# A nanobody against a bacterial alpha-mannosidase

A loop asparagine stood out at this site on a bacterial alpha-mannosidase: all three complementarity-determining regions (CDRs) of the starting nanobody converged on it. Beside it lay a strand available for backbone pairing and a patch of hydrophobic side chains. All structures and binding effects described here were computed, and none was measured.

Target sequence: MFNQALVIEAVKLAEDGSGDVIVRLYESLGERSTGLITANFESRMVQSVDLLERPVEAPGVKPGVGAAELTLRPFQLVTLRFSR

Starting nanobody: QVQLQESGGGLVQPGGSLRLSCAASGFTSSNYAMGWFRQAPGKEREFVAASNWNGRNTNYADSVKGRFTISTDNAKNTVYLQMNSLNSGDTAVYYCAANSGGIVIFFPESQYDYWGQGTQVTVSS

Co-folded model of the target and the binder:
Amino acid sequence: MFNQALVIEAVKLAEDGSGDVIVRLYESLGERSTGLITANFESRMVQSVDLLERPVEAPGVKPGVGAAELTLRPFQLVTLRFSR
Amino acid sequence: QVQLQESGGGLVQPGGSLRLSCAASGFTSSNYAMGWFRQAPGKEREFVAASNWNGRNTNYADSVKGRFTISTDNAKNTVYLQMNSLNSGDTAVYYCAANSGGIVIFFPESQYDYWGQGTQVTVSS
């Protein structure tokens, strides 16, 4: 079975002008899906954020240095912030 | 123009080891993620392991954790997959894949833009 359920919906720069990168992604198949998300650029902390782009704890998101581990529920939407 | 070429496949006994290599050429930047996928007969291709461009972030399929290790040699533009403690469930064609985008999710095939032709690994007593 392919683990193809996690989809990057959008990538943008943070609103505060910091140079941080905001990524929105979701689970697309209605399944519990796992993955690791990372960048092809130097990053520090990768963590989930709220609508104001502030760090929050989100179900199934394990923040980390340079990457975050994801275990998302069916159709779960997550917003991540890649600190630079 | 990007090309990926796998090597190192072969026949091995259960409990044995193999080291796969994937040589990359034609990239204009060294900032890309590399992954290994495999496809056994009659099954869908599945994720095995991946590493980001600098090797600091790696991940593995649960079925290979502790037995397989992905590593990179940026001087040679080569990624390796060290496969230890092989069993019959590891028999497959192994594919190297690459992502040159800014953000990558390691597991989905759709995240990888470039693919090698594959190398056969057969675990048989």

Numbering is sequential along each chain and follows no antibody scheme. The asparagine was target Asn40. Binder Gly102, Val104 and Phe106 in CDR3 formed backbone hydrogen bonds with target Asn40, Thr38 and Leu36, while the intervening Ile103 and Ile105 lay against the hydrophobic patch.

A script chose the replacements. Each variant was made from, and compared with, the best design so far, called the reference. Replacements were carried forward only where stated.

## CDR3 and its neighbors along the target strand

The P108D+E109D variant was predicted to bind about as well as the reference, the starting nanobody. Binder Pro108 had rested against target Gln4, and Asp108 hydrogen-bonded to it instead. Binder Glu109 had only grazed Gln4, whereas the shorter Asp109 lay against target Phe2. These new contacts brought no evident net gain.

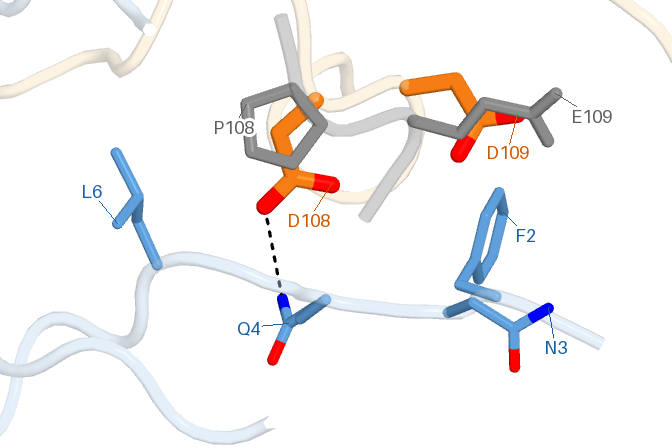
P108D+E109D beside target Phe2, Gln4 and Leu6, with old side chains in gray, new ones in orange and target residues in blue. Throughout, dashed lines are the polar contacts of just the one model drawn; a bond that most other predictions lack is treated as absent in the text.

In a word, the prediction for W53R+F107L was worse, and by a wide margin. Binder Trp53 had covered target Asn40 and Phe41, and binder Phe107 had lain against target Asn3, Thr34 and Gly35. With both aromatic side chains gone, the nanobody could not be placed reliably, and neither replacement could be singled out.

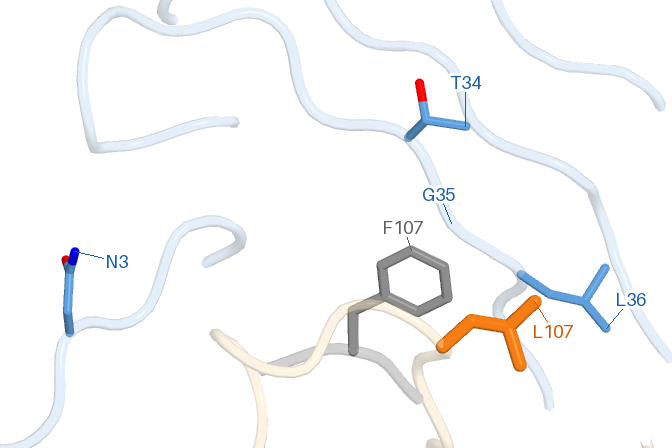
F107L beside target Asn3, Thr34, Gly35 and Leu36.

W53R+G101N+F107S made the modelled binder neither tighter nor looser. Binder Arg53 found no lasting contact, Ser107 only skimmed the surface that phenylalanine had covered, and Asn101 kept the backbone hydrogen bond to target Asn40. Elsewhere, binder Asn57 gained a hydrogen bond to target Thr38, and binder Asn31 lost its bond to Asn40. Arginine at 53 was thus compatible with a bound pose, though gains and losses may have cancelled.

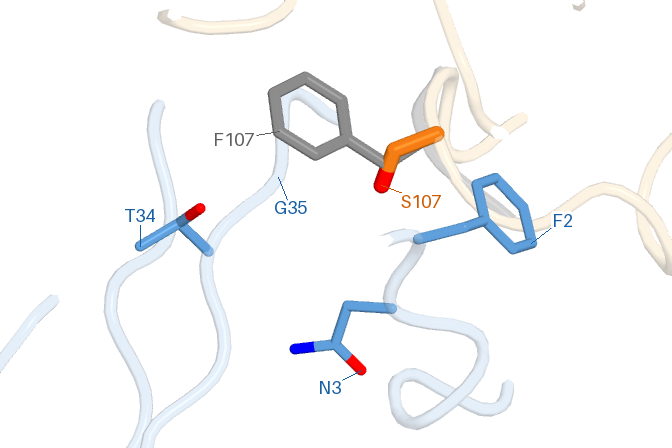
F107S with target Phe2, Asn3, Thr34 and Gly35.

N54G+S100D+G101L appeared to leave predicted affinity far lower. In the reference, binder Asn54 and Ser100 had just brushed target Glu42 and Asn40, respectively, and the backbone of binder Gly101 had bonded to Asn40. No dependable pose emerged. Adding charge and bulk together near Asn40 may have been too much, or the new glycine may have loosened CDR2.

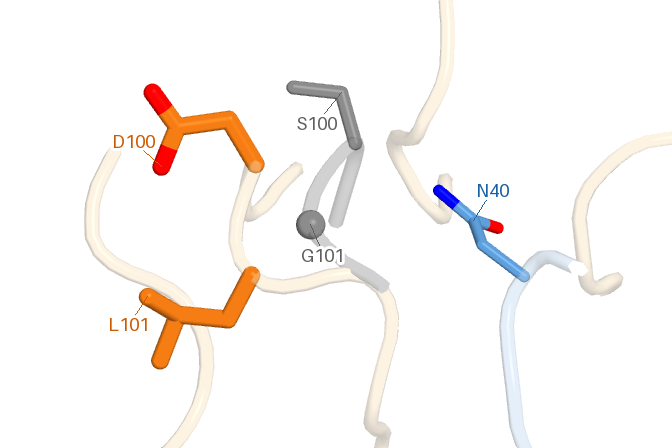
S100D+G101L next to target Asn40.

Applied to this binder, Y32F+F106N was predicted to be strongly detrimental. Binder Tyr32 had made only glancing contact with target Asn40, but Phe106 had both paired with the target strand and covered its Leu36 and Thr38. The variant had no well-defined position on the target. A small polar amide plausibly suited that surface poorly, although the loss of the tyrosine hydroxyl was not tested separately.

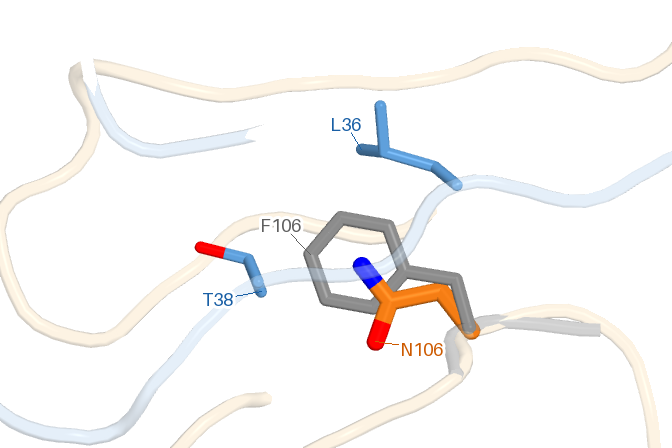
F106N beside target Leu36 and Thr38.

The F107S variant was expected to bind far more avidly than the reference, and it became the new reference. Where binder Phe107 had pressed against target Asn3, Thr34 and Gly35, serine hardly reached them. This lone replacement accounted for the gain, perhaps because a large ring fitted badly on that small, fairly polar surface. In hindsight, W53R+G101N had probably offset the same benefit earlier.

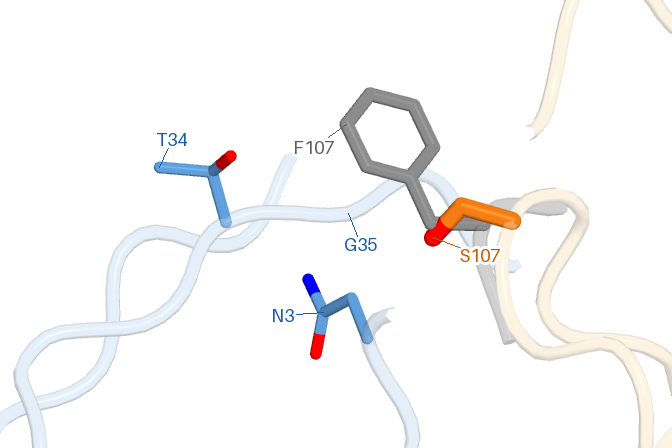
F107S beside target Asn3, Thr34 and Gly35.

## Around the target's Asn40 loop

The computed effect of G101T was, in a word, neutral. Binder Thr101 made the same hydrogen bond to target Asn40 as glycine had. The bond came from the backbone, which probably explains why a modest side chain made no difference.

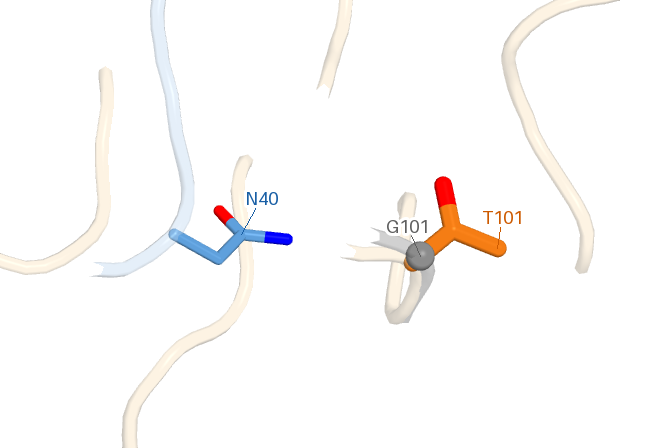
G101T next to target Asn40.

N31Y left the binder neither tighter nor looser in the prediction. Binder Asn31 had leaned on target Asn40 and hydrogen-bonded to its backbone, whereas tyrosine barely met it. A salt bridge that the reference made between binder Arg56 and target Glu42 also disappeared. Neither interaction seemed essential.

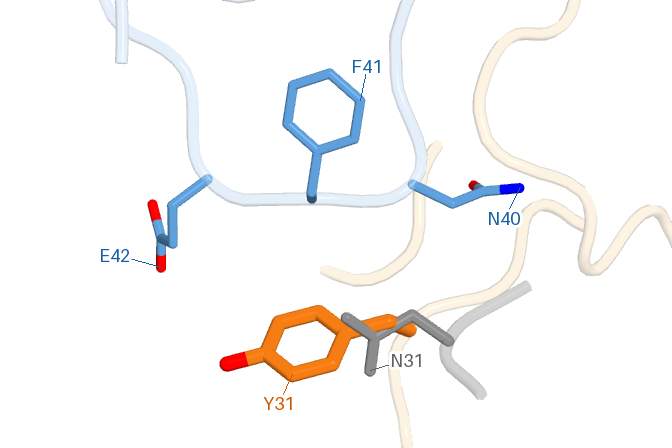
N31Y beside target Asn40, Phe41 and Glu42.

N54T+R56P seemed to leave computed affinity much lower. Binder Thr54 and Pro56 made no stable contact, so the light touch and the salt bridge at target Glu42 were both lost. The nanobody also shifted, and its Asn31, Ala33 and Trp53 lost interactions with target Asn40. Since the salt bridge had been dispensable with N31Y, a likelier cause was distortion of CDR2, possibly by the rigid proline.

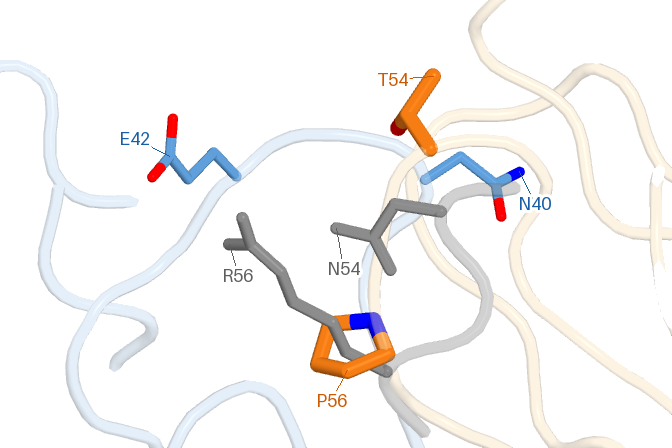
N54T+R56P with target Asn40 and Glu42.

## The hydrophobic patch and its rim

S100M+I105P was predicted to be highly detrimental to binding. Binder Ser100 had scarcely met target Asn40, but Ile105 had nestled against target Leu6, Ile8 and Ile37. The variant yielded no trustworthy pose. Proline offers less hydrophobic reach and fits poorly within a paired strand, which made it the likelier culprit, though methionine may have contributed.

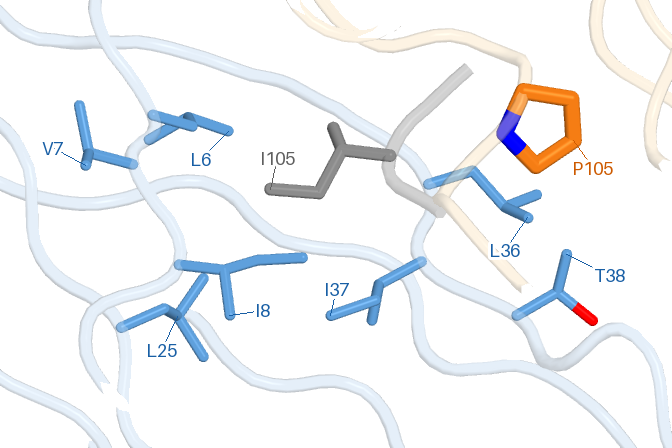
I105P, with the variant laid onto the earlier design's pose, near target Leu6, Ile8 and Ile37.

The N31S variant was expected to bind about as well as the reference. Binder Ser31 stayed against target Asn40 but gave up the hydrogen bond to its backbone. With both a smaller and a larger residue tolerated, this position appeared permissive.

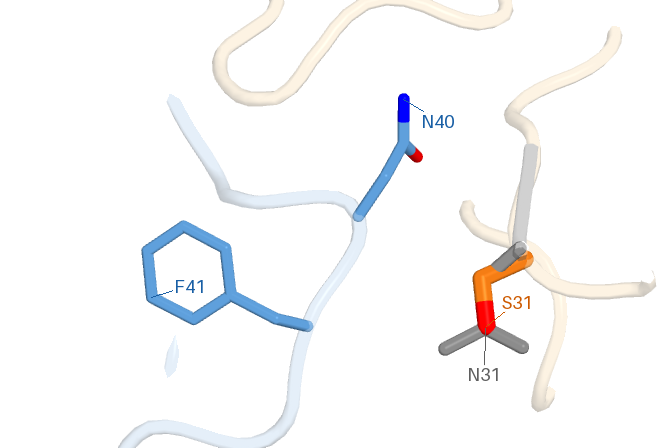
N31S beside target Asn40 and Phe41.

The short verdict on N99L+G102R+F106I was much worse predicted binding. Binder Leu99 lost the hydrogen bonds that asparagine had made to target Asn40. Binder Arg102 kept its backbone pairing and lay against target Asn40 and Phe41, but brought its positive charge close to target Arg84. Binder Ile106 also stayed paired, without covering target Leu36 and Thr38. In addition, binder Ala33, Asn57 and Asn59 lost contacts with target Asn40, Gly66 and Leu36, respectively. Lost bonds, repulsion and thinner packing could all have played a part.

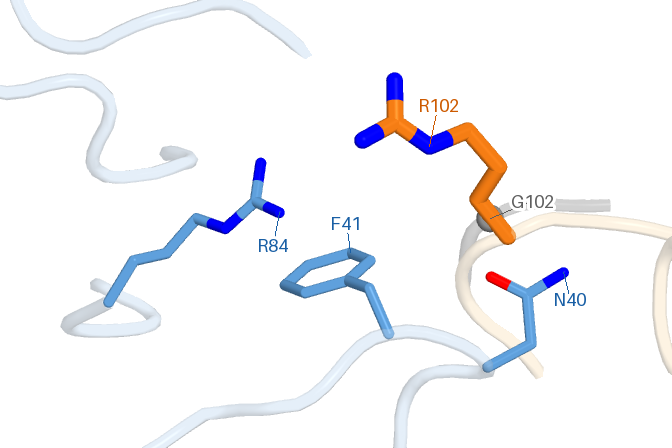
G102R with target Asn40, Phe41 and Arg84.

M34V+G101N+S107F made the nanobody a far looser binder in the model. Binder Met34 had made no lasting target contact, Gly101 had bonded to target Asn40, and Ser107 had sat lightly by target Asn3, Thr34 and Gly35. No convincing complex formed. Restoring phenylalanine undid the earlier favorable replacement, but the starting nanobody had docked with that ring, so the other changes probably mattered too.

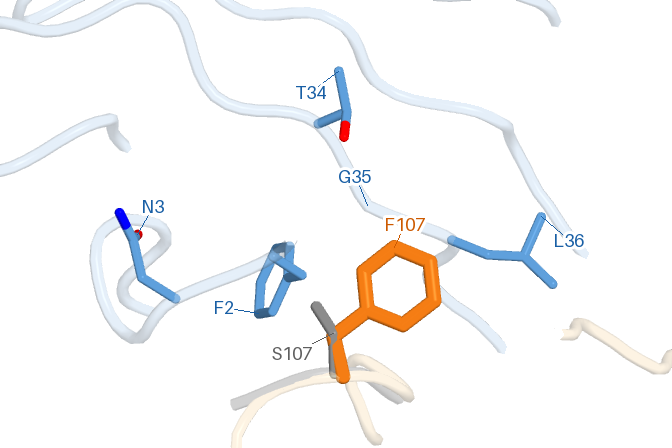
S107F beside target Asn3, Thr34, Gly35 and Leu36.

## The target's Leu36 and Thr38 face and its N-terminal segment

F106L+P108D appeared to leave predicted affinity higher, and this variant became the reference. Binder Leu106 preserved both the backbone pairing and the packing on target Leu36 and Thr38, so an aromatic ring was not required. Binder Asp108 only brushed target Gln4 and Leu6, where proline had rested on Gln4. In CDR2, Asn52 gained packing and a hydrogen bond with target Thr38, and the Trp53 backbone bonded to target Asn40. The smaller leucine may have let CDR2 settle closer, but neither replacement was tested alone.

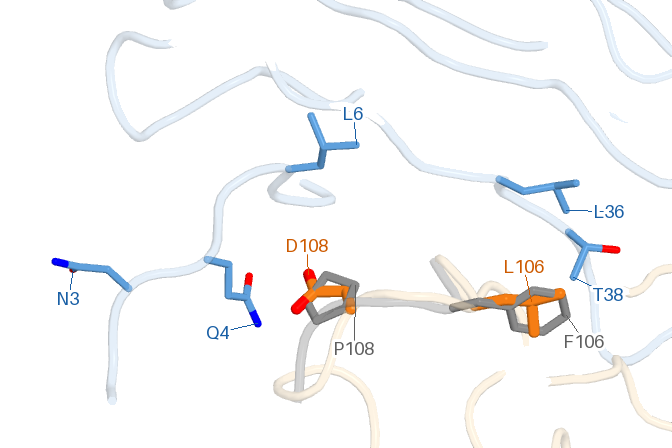
F106L+P108D with target Gln4, Leu6, Leu36 and Thr38.

Applied to this reference, N59F+N99T+E109M was predicted to be beneficial, and all three replacements were carried forward. Binder Phe59 extended the contact at target Leu36 to Gly35, and binder Met109 reached target Phe2, where glutamate had made no steady contact. Binder Thr99 kept the backbone hydrogen bond to target Asn40 but lost the side-chain one. Added hydrophobic contact may have outweighed that loss, along with the lost packing of binder Ile103 on target Val11 and of binder Val104 on target Thr38.

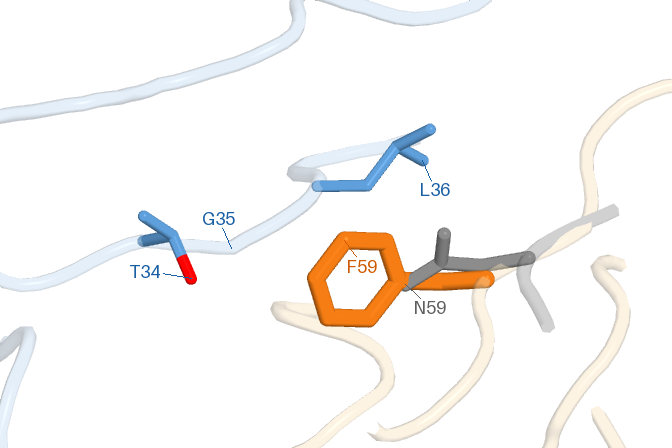
N59F beside target Thr34, Gly35 and Leu36.

The F59N+G102E+Y112F variant was predicted to bind about as well as the reference. Binder Asn59 retreated to target Leu36 alone, and binder Met109 lost target Phe2. Binder Glu102 kept its backbone pairing and added contact with target Phe41, while position 112 still had no steady partner. Either the glutamate compensated for the losses, or those hydrophobic contacts were worth less than they had seemed.

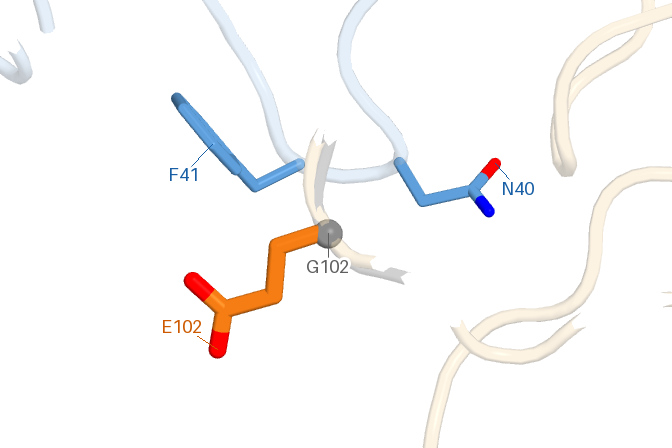
G102E beside target Asn40 and Phe41.

Summed up briefly, the prediction for Y32W+N52L+V104F was far worse. Binder Trp32 lost tyrosine's slight contact with target Asn40, and binder Leu52 traded its hydrogen bond and packing at target Thr38 for contact with Asn40. Binder Phe104 remained paired but spread over target Thr38, Ala39 and Asn40. Binder Asn31 and Trp53 lost their bonds to Asn40, and Trp53 its packing there. The added bulk probably crowded this region, and new contacts from binder Arg56 and Trp115 to target Glu42 and Phe2 did not make up for it.

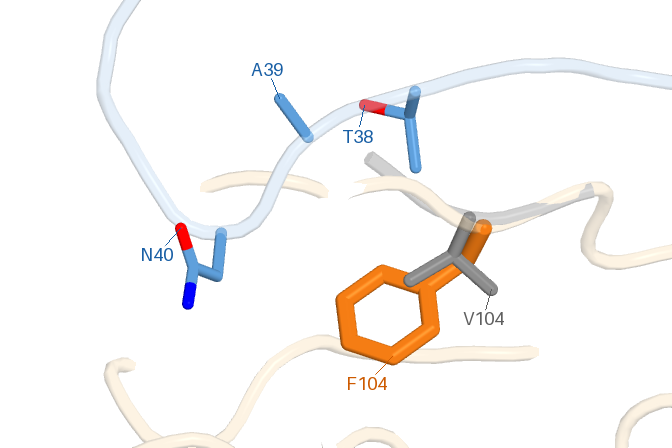
V104F beside target Thr38, Ala39 and Asn40.

S100T+D108G+S110I seemed to leave modelled affinity lower. Binder Thr100, like serine, only grazed target Asn40. Binder Asp108 had rested on target Gln4 in this reference, whereas glycine merely brushed target Asn3. Binder Ile110 still touched Gln4 but could not make serine's hydrogen bond. A weaker hold on Gln4 was a plausible cause, even though binder Ile103 regained target Val11.

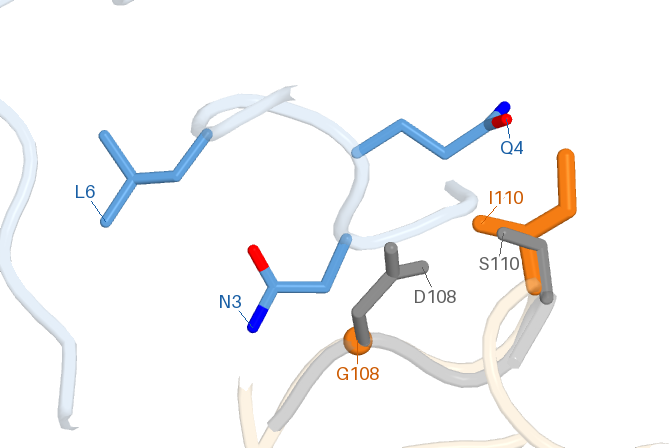
D108G+S110I with target Asn3, Gln4 and Leu6.

## The whole interface

The best design carried N59F+N99T+F106L+F107S+P108D+E109M. It was predicted to bind far better than the starting nanobody, and its interface was modelled with confidence.

Final nanobody: QVQLQESGGGLVQPGGSLRLSCAASGFTSSNYAMGWFRQAPGKEREFVAASNWNGRNTFYADSVKGRFTISTDNAKNTVYLQMNSLNSGDTAVYYCAATSGGIVILSDMSQYDYWGQGTQVTVSS

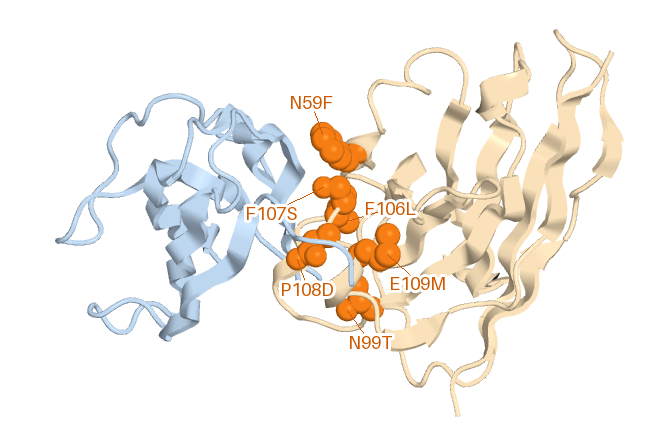
The final complex, with the target in pale blue, the binder in pale orange and side chains that differ from the start as orange spheres.

The predictions favored a CDR3 whose backbone at 102, 104 and 106 paired with target Asn40, Thr38 and Leu36, with binder Ile103 and Ile105 on the hydrophobic patch. They favored leucine or phenylalanine at binder position 106 and, most clearly, a small serine at 107. Target Asn40 was held largely by binder backbone groups at 33, 53, 99, 101 and 102, with binder Trp53 alongside and the polar Asn52 bonded to target Thr38. At the edges, the best design had hydrophobic residues at 59 and 109, and Asp108 and Ser110 facing target Gln4, although the evidence for these came only from combined replacements. Binder position 31 tolerated change.

The predictions argued against a bulky hydrophobic residue at binder position 107. Less certainly, because these came with other replacements, they disfavored proline at 56 or 105, asparagine at 106, a positive charge at 102 near target Arg84, and added bulk at 32 and 104 or leucine at 52 and 99, around target Thr38 and Asn40.